# Editing an antibody against a DUF2521 family protein

A tryptophan sits beside a cysteine on a glutamate-rich helix, marking the site where an antibody Fv meets its target, a DUF2521 family protein from Bacillaceae. Every structure and binding outcome here is a computed prediction, not a measurement.

Target, possibly a single domain: MGIVISLEPHRIQKEWKEEKRLLQDLDVREVKATAEKVFTPVFHRFEFPYSFLEEACMDLALEAFLSGGKFSRYVENRALPFTFQLQAGAAAGGIAEELYEFMQCWVEDDPGCYYKEMKEAVDSFIMYWWKRGLETGVRKQSTDFRKR

Starting antibody: VH: QVQLQQSDAELVKPGASVKISCKASGYNFTDLNMHWAKQKPEQGLEWIGYIDPEDGSTKYNEKFKGKATLTADKSSSTAYMQLNSLTSEDSAVYFCKRGGPQHWGQGTTLTVSS VL: DIQMTQSPASLSVSVGETVTITCRASENVRRTLAWYQQKQGKSPQLLVYAVNKLKDGVPSRFSGSGSGTQYSLKINSLQSEDFGSYYCQHFYYLPYTFGGGTRLEIK

The predicted pose of the binder on its target:
């Protein structure tokens, strides 16, 4: 039960089916373990002081995974063409900003706080799951091609 | 000490624009987002939006898109909110607020009077 | 948008009484909830964050509770300085909406 970052009620049924297919390869236990490894050192004193912080990390990793997977259909010659790289960067960056904004709501007012380290951890965590989604999407395209 | 110092009260005519400032001190201005809220008498508080002062990116409450424009000036550690096409419905106290629930500016009263 | 319904809208009570103010969210806000006190002509001041965490310097007669869609602020043994307006706010997803407020007045 995670924090839900606004699900659009008019989502197209076809898009939902594609997302469901991608999610079959996502191990929630791995997402949780990764979030703990990345963020508890950043929040050393706090160790995810609230369960909703960890839940937000997991929810936005899921969103990043799905976002990356959607871009897999544009991959050519094992790379995302330049015409889509800006859009991909904006998509991943938007998700990272959402997580960083949420975390800002709950950090203590500490001038020595690791805000820069937190932003860097957020960026790398979201990019990691975004790339995992992209890779998974590419793999499923290859598998579908072979299953005739 | 974290302080958010807002500009003085404004009395303006309908149809005009106004730009409210919020000068931050006591922390690194670009580390945290700056939020804005509106409070009308007897109607409580509404969240307007935020700006990330590092890169200038914004998010708006849909109700305030087109009404409010948020900007930030890193060199002066100052966030701004411009309100356009003012009507009597825009008469309110406006607060800036640093990310999270704790730090609020003192408020800027805007009166739109014909 | 998540609607925050705060009750009561106003309350007239005497010093020494105990008061409970409630906020109901239209969706589960996952304990991402804060309470503010606002004196006339002043900005809101944080009392409680993350449902039940008191901001430093806030008297222990204030307490918060709740989960899911239902949250409460309790003020034990009211003092004269506790009169004013109270607001809740959620931080679950944008927009971060406020409750309609509770005006606490001296009887």
């Amino acid at each position: 039960m995670g924090i839900v970052i606004s699900l659009e009620p008019h989502r197209i049924q076809k898009e939902w089916k594609e997302e469901k297919r991608l999610l079959q390869d996502l191990d929630v236990r791995e997402v949780k373990a990764t979030a703990e490894k990345v963020f508890t050192p950043v929040f050393h004193r706090f160790e995810f002081p609230y369960s909703f912080l960890e839940e937000a990390c997991m929810d936005l990793a899921l969103e990043a995974f799905l976002s990356g997977g959607k871009f897999s259909r544009y991959v050519e010659n094992r790379a995302l063409p330049f015409t889509f790289q800006l859009q991909a960067g904006a998509a991943a960056g938007g998700i990272a900003e959402e997580l960083y904004e949420f975390m800002q709501c709950w950090v203590e007012d500490d001038p020595g706080c690791y805000y820069k380290e937190m932003k860097e951890a957020v960026d790398s965590f979201i990019m990691y799951w975004w790339k995992r989604g992209l890779e998974t999407g590419v793999r499923k395209q290859s598998t579908d091609f072979r299953k005739r | 000490q974290v302080q958010l110092q807002q500009s003085d009260a404004e009395l303006v005519k309908p149809g005009a624009s106004v730009k409210i400032s919020c000068k931050a001190s006591g922390y690194n201005f670009t580390d945290l987002n700056m939020h804005w809220a509106k409070q009308k008498p007897e109607q409580g508080l509404e969240w307007i939006g935020y700006i990330d002062p590092e890169d200038g990116s914004t998010k708006y409450n849909e109700k305030f898109k087109g009404k409010a424009t948020l900007t930030a000036d890193k060199s002066s550690s100052t966030a701004y909110m411009q309100l356009n096409s003012l009507t009597s419905e825009d008469s309110a106290v406006y607060f800036c607020k640093r990310g999270g629930p704790q730090h609020w500016g003192q408020g800027t009263t805007l009166t739109v009077s014909s | 948008d998540i609607q925050m319904t705060q009750s009561p809208a106003s309350l007239s009570v005497s010093v020494g009484e105990t008061v409970t103010i409630t906020c109901r969210a239209s969706e589960n806000v996952r304990r991402t909830l804060a309470w503010y006190q606002q004196k006339q002509g002043k900005s809101p001041q944080l009392l409680v964050y993350a449902v039940n965490k008191l901001k430093d310097g806030v008297p222990s007669r204030f307490s918060g509770s709740g989960s899911g869609t239902q949250y409460s602020l309790k003020i034990n043994s009211l003092q004269s300085e506790d009169f004013g307006s109270y607001y809740c706010q959620h931080f679950y997803y944008l927009p971060y909406t406020f409750g309609g407020g509770t005006r606490l007045e001296i009887k």

HC and LC mark the antibody's heavy and light chains, each numbered sequentially; residues without a prefix belong to the target. Each mutant is made from, and compared with, the best design so far, called the reference.

## HC Y50E

Is predicted binding gained or reduced with HC Y50E? Greatly reduced. The CDR-H2 tyrosine packs against E101 in the reference, but the mutant has no reliable pose. Replacing a ring with a carboxylate beside an acidic residue probably trades packing for repulsion.

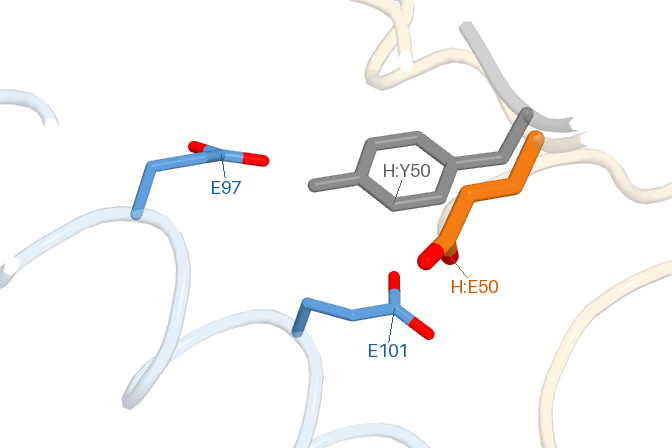
HC Y50E overlaid on the reference pose near E97 and E101, with the old side chain gray, the new one orange and target residues blue. Dashes in these pictures mark polar contacts in a single prediction; only those that persist from model to model count as bonds in the text.

## HC K59H and HC R98H

What is the expected effect of HC K59H with HC R98H? Much weaker binding, with no dependable placement. HC K59 in CDR-H2 has no steady contact, whereas HC R98 in CDR-H3 forms a salt bridge with D109. Histidine is shorter and mostly uncharged, so losing that bridge is a plausible cause, though the edits are not separated.

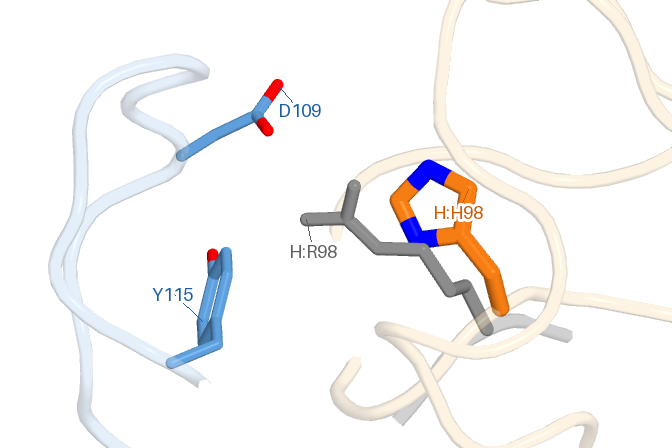
HC R98H overlaid on the reference pose near D109 and Y115.

## HC E54D

Does HC E54D loosen the predicted hold on the target? No, the hold is about the same. The CDR-H2 glutamate only grazes K119, while the shorter aspartate forms a salt bridge with it. That new contact brings no clear benefit, and the reference stays.

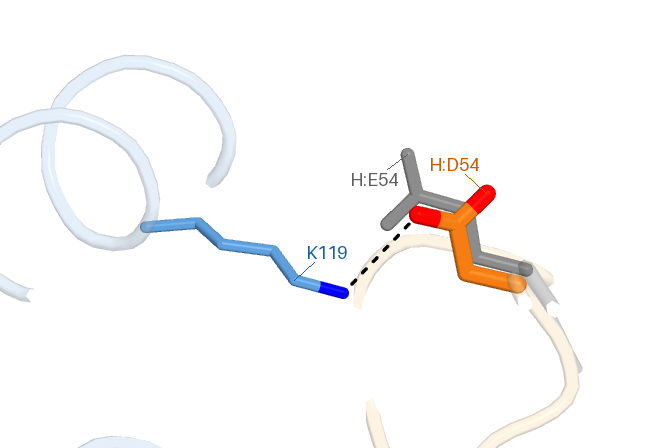
HC E54D beside K119.

## HC D31Y, HC G100P, LC T32A and LC Y92L

Is modelled binding gained or reduced with HC D31Y, HC G100P, LC T32A and LC Y92L? Sharply reduced, and the pose becomes uncertain. In the reference, HC D31 in CDR-H1 makes a backbone hydrogen bond to Y100 and rests on Y115, while LC T32 in CDR-L1 packs against F52, F102 and W106. HC G100 brushes Q104 and C105, and LC Y92 brushes F102. Alanine may underfill the aromatic patch, or proline may distort CDR-H3, but no single edit can be blamed.

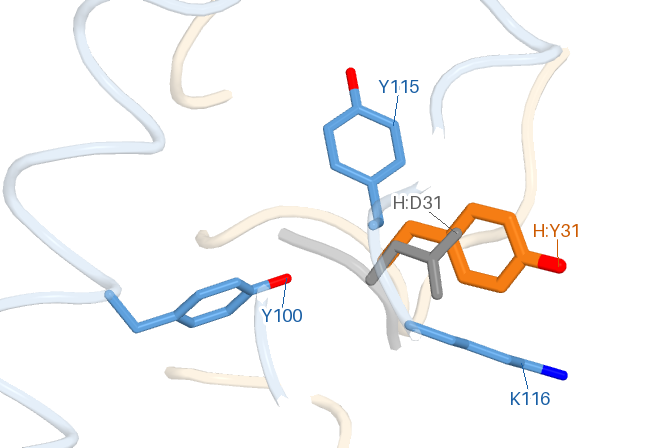
HC D31Y overlaid on the reference pose near Y100, Y115 and K116.

## HC L32F

What should HC L32F do to binding? It is expected to diminish it greatly. This CDR-H1 leucine packs against Q104 and Y115, and phenylalanine leaves no convincing pose. Both are hydrophobic, so the likely difficulty is fitting a larger, flat ring into the leucine's space.

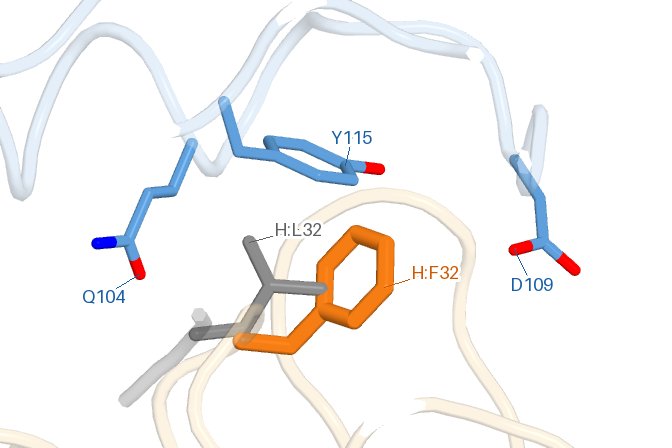
HC L32F overlaid on the reference pose near Q104, D109 and Y115.

## HC L32Y and LC Y92L

Do HC L32Y and LC Y92L weaken the predicted hold? Yes, severely, leaving no trustworthy pose. LC Y92 in CDR-L3 has only a glancing contact with F102 to lose. Given the phenylalanine result, another ring against Q104 and Y115 is the stronger suspect.

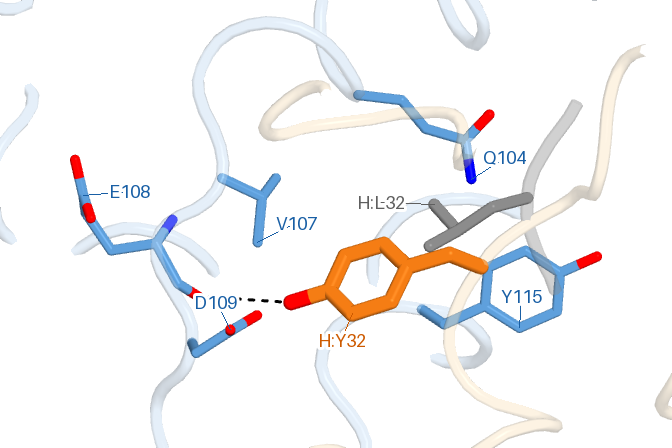
HC L32Y near Q104, V107, E108, D109 and Y115.

## HC D31F and HC G100P

Does computed binding rise or fall with HC D31F and HC G100P? It falls steeply, and the antibody finds no settled position. Phenylalanine replaces a small acid beside Y100 and Y115, while proline restricts the backbone near Q104 and C105. Both mutants with this proline fare badly, but both also put a ring at HC 31, so the cause remains open.

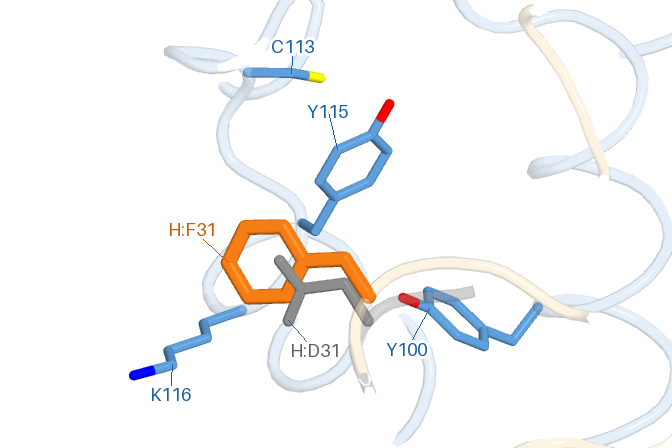
HC D31F overlaid on the reference pose near Y100, C113, Y115 and K116.

## HC Y50V, HC Q102R, LC R30K and LC Y92H

What is expected of HC Y50V, HC Q102R, LC R30K and LC Y92H together? Far weaker binding, without a credible pose. The reference contacts are mostly faint: HC Q102 with D109, LC R30 with F52 and E55, and LC Y92 with F102. HC Y50, however, packs on E101. Valine adds no charge there, so both replacements tried could reflect a need for the ring, although the accompanying edits leave this uncertain.

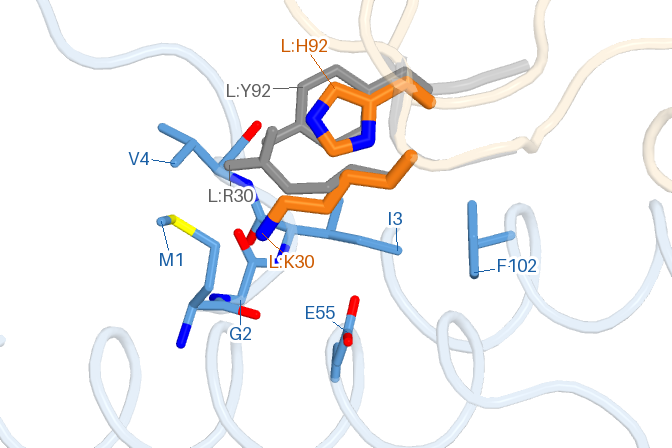
LC R30K and LC Y92H overlaid on the reference pose near M1, G2, I3, V4, E55 and F102.

## HC S57Y and LC Y92L

Do HC S57Y and LC Y92L reduce the modelled hold? No, it becomes firmer, and this mutant becomes the reference. The CDR-H2 serine has no steady contact, whereas tyrosine reaches far enough to pack on E97. LC L92 skims F102 much as its predecessor does. The added packing is the likelier explanation, though neither edit is tested alone.

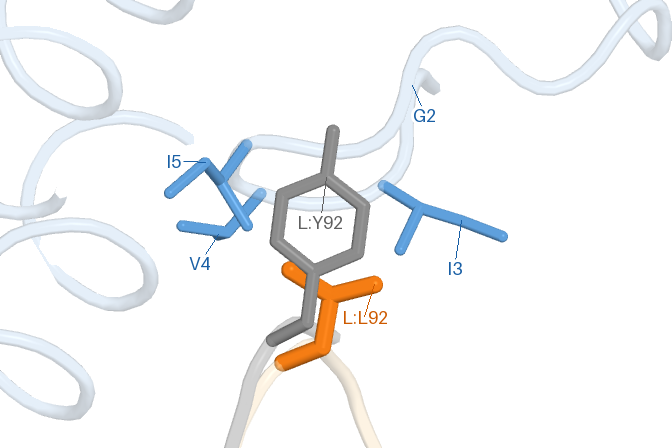
LC Y92L near G2, I3, V4 and I5.

## HC L32S

Is predicted binding gained or reduced with HC L32S? Heavily reduced, with no reliable pose. Small, polar serine probably cannot replace leucine's packing against Q104 and Y115. Since larger rings also fare badly, this position seems to need a close match in size and shape.

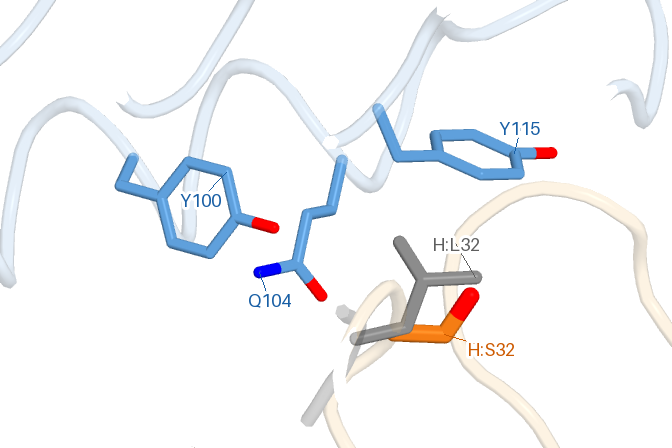
HC L32S overlaid on the reference pose near Y100, Q104 and Y115.

## HC D31Y, HC Y57R, HC P101L and LC Y96I

What is the expected effect of HC D31Y, HC Y57R, HC P101L and LC Y96I? Weaker binding, despite several new contacts. HC Y31 keeps the backbone bond to Y100 and packs on P111, G112 and Y115, so a ring can fit here. HC R57 adds a salt bridge to the packing on E97. HC L101 bonds backbone to backbone with C105 and V107 and packs on W106, V107 and E108.

However, isoleucine at LC 96 in CDR-L3 loses the tyrosine's packing on E101 and C105. HC L32 also shifts from Y115 to V107 and P111, and HC D52 stops packing on E97. These losses may outweigh the gains, and the reference stays.

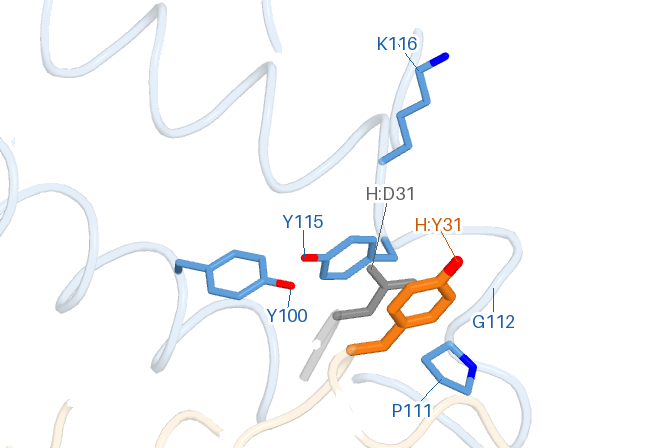
HC D31Y near Y100, P111, G112, Y115 and K116.

## HC P101L

Does HC P101L alone loosen the predicted hold? No, it tightens it, and the edit is carried forward. The CDR-H3 proline scarcely reaches C105. Leucine packs on C105 and W106 and makes a backbone hydrogen bond to E108. Its longer hydrophobic side chain and freer backbone probably suit this end of the helix. The previous mutant shows how a useful edit can be masked by its companions.

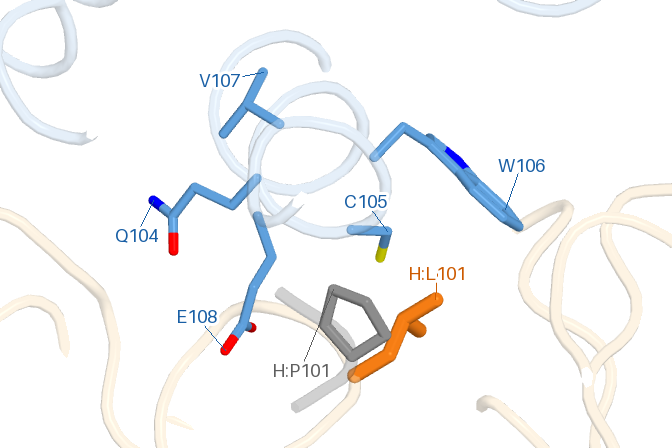
HC P101L near Q104, C105, W106, V107 and E108.

## HC L32W and HC R98G

Does modelled binding rise or fall with HC L32W and HC R98G? It falls drastically, and no dependable pose emerges. Tryptophan puts a still larger ring by Q104 and Y115, while glycine removes the arginine's salt bridge, which in this reference is with E108. Either could be responsible.

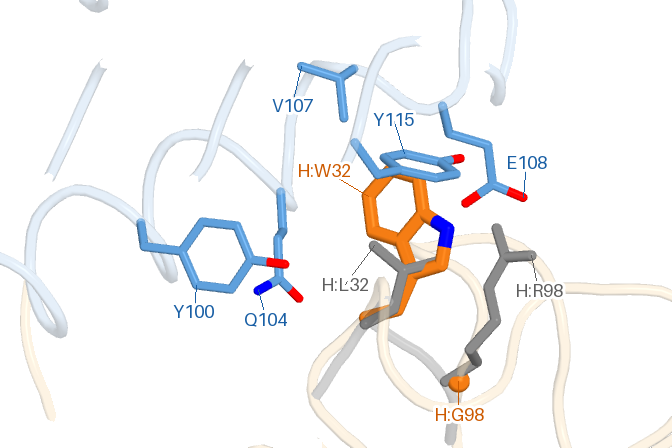
HC L32W and HC R98G overlaid on the reference pose near Y100, Q104, V107, E108 and Y115.

## HC D31E, HC E54D, HC D55T and LC L92I

What should HC D31E, HC E54D, HC D55T and LC L92I do to binding? They are expected to enhance it, and all are kept. HC E31 preserves the contacts with Y100 and Y115, and LC I92 still only grazes F102. HC D54 bridges to K119, while HC T55 in CDR-H2 hydrogen-bonds to E97, where the aspartate had no steady contact. Elsewhere, LC A50 loses its packing on F52.

Replacing an acid with a hydroxyl near E97 is an attractive explanation, especially as HC E54D alone changed little earlier, but the threonine's contribution is not isolated.

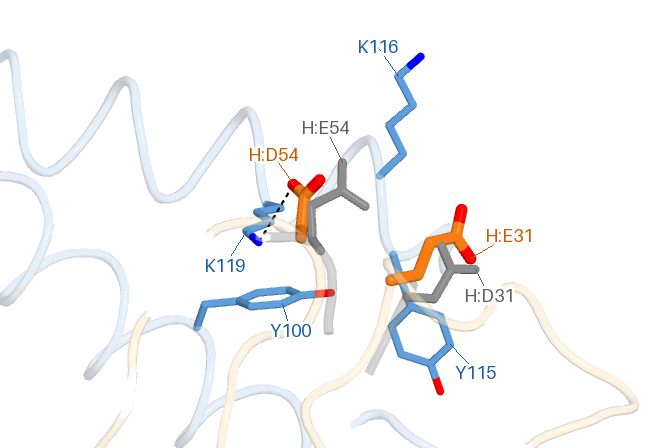
HC D31E and HC E54D near Y100, Y115, K116 and K119.

## What this target wants from a binder

That mutant is the best overall, with a confidently modelled interface and far better predicted binding than the start. It carries HC D31E, HC E54D, HC D55T, HC S57Y, HC P101L and LC Y92I.

Final antibody: VH: QVQLQQSDAELVKPGASVKISCKASGYNFTELNMHWAKQKPEQGLEWIGYIDPDTGYTKYNEKFKGKATLTADKSSSTAYMQLNSLTSEDSAVYFCKRGGLQHWGQGTTLTVSS VL: DIQMTQSPASLSVSVGETVTITCRASENVRRTLAWYQQKQGKSPQLLVYAVNKLKDGVPSRFSGSGSGTQYSLKINSLQSEDFGSYYCQHFIYLPYTFGGGTRLEIK

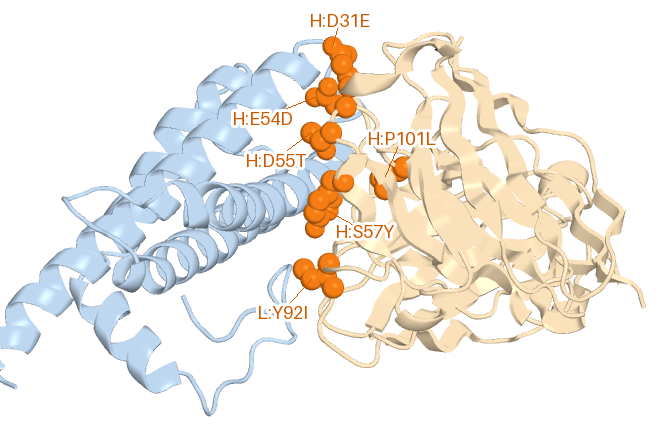
The final complex, with the target pale blue, the antibody pale orange and side chains that differ from the start as orange spheres.

The predictions favor leucine at HC 32 against Q104 and Y115, and at HC 101 against C105 and W106. LC T32 and LC F91 also pack on W106, though neither is tested alone.

Along the acidic helix, the models favor tyrosines at HC 50, HC 57 and LC 96 for packing on E97 and E101, supported by hydrogen bonds from HC N33, HC H35 and HC T55. Charged residues meet complementary partners: HC R98 with E108, HC K59 with E98, and HC D52 and HC D54 with K119.

The predictions argue most directly against a ring or serine at HC 32 and glutamate at HC 50. With less certainty, because these edits come in combinations, they also discourage replacing HC R98 or LC Y96 and putting proline at HC 100.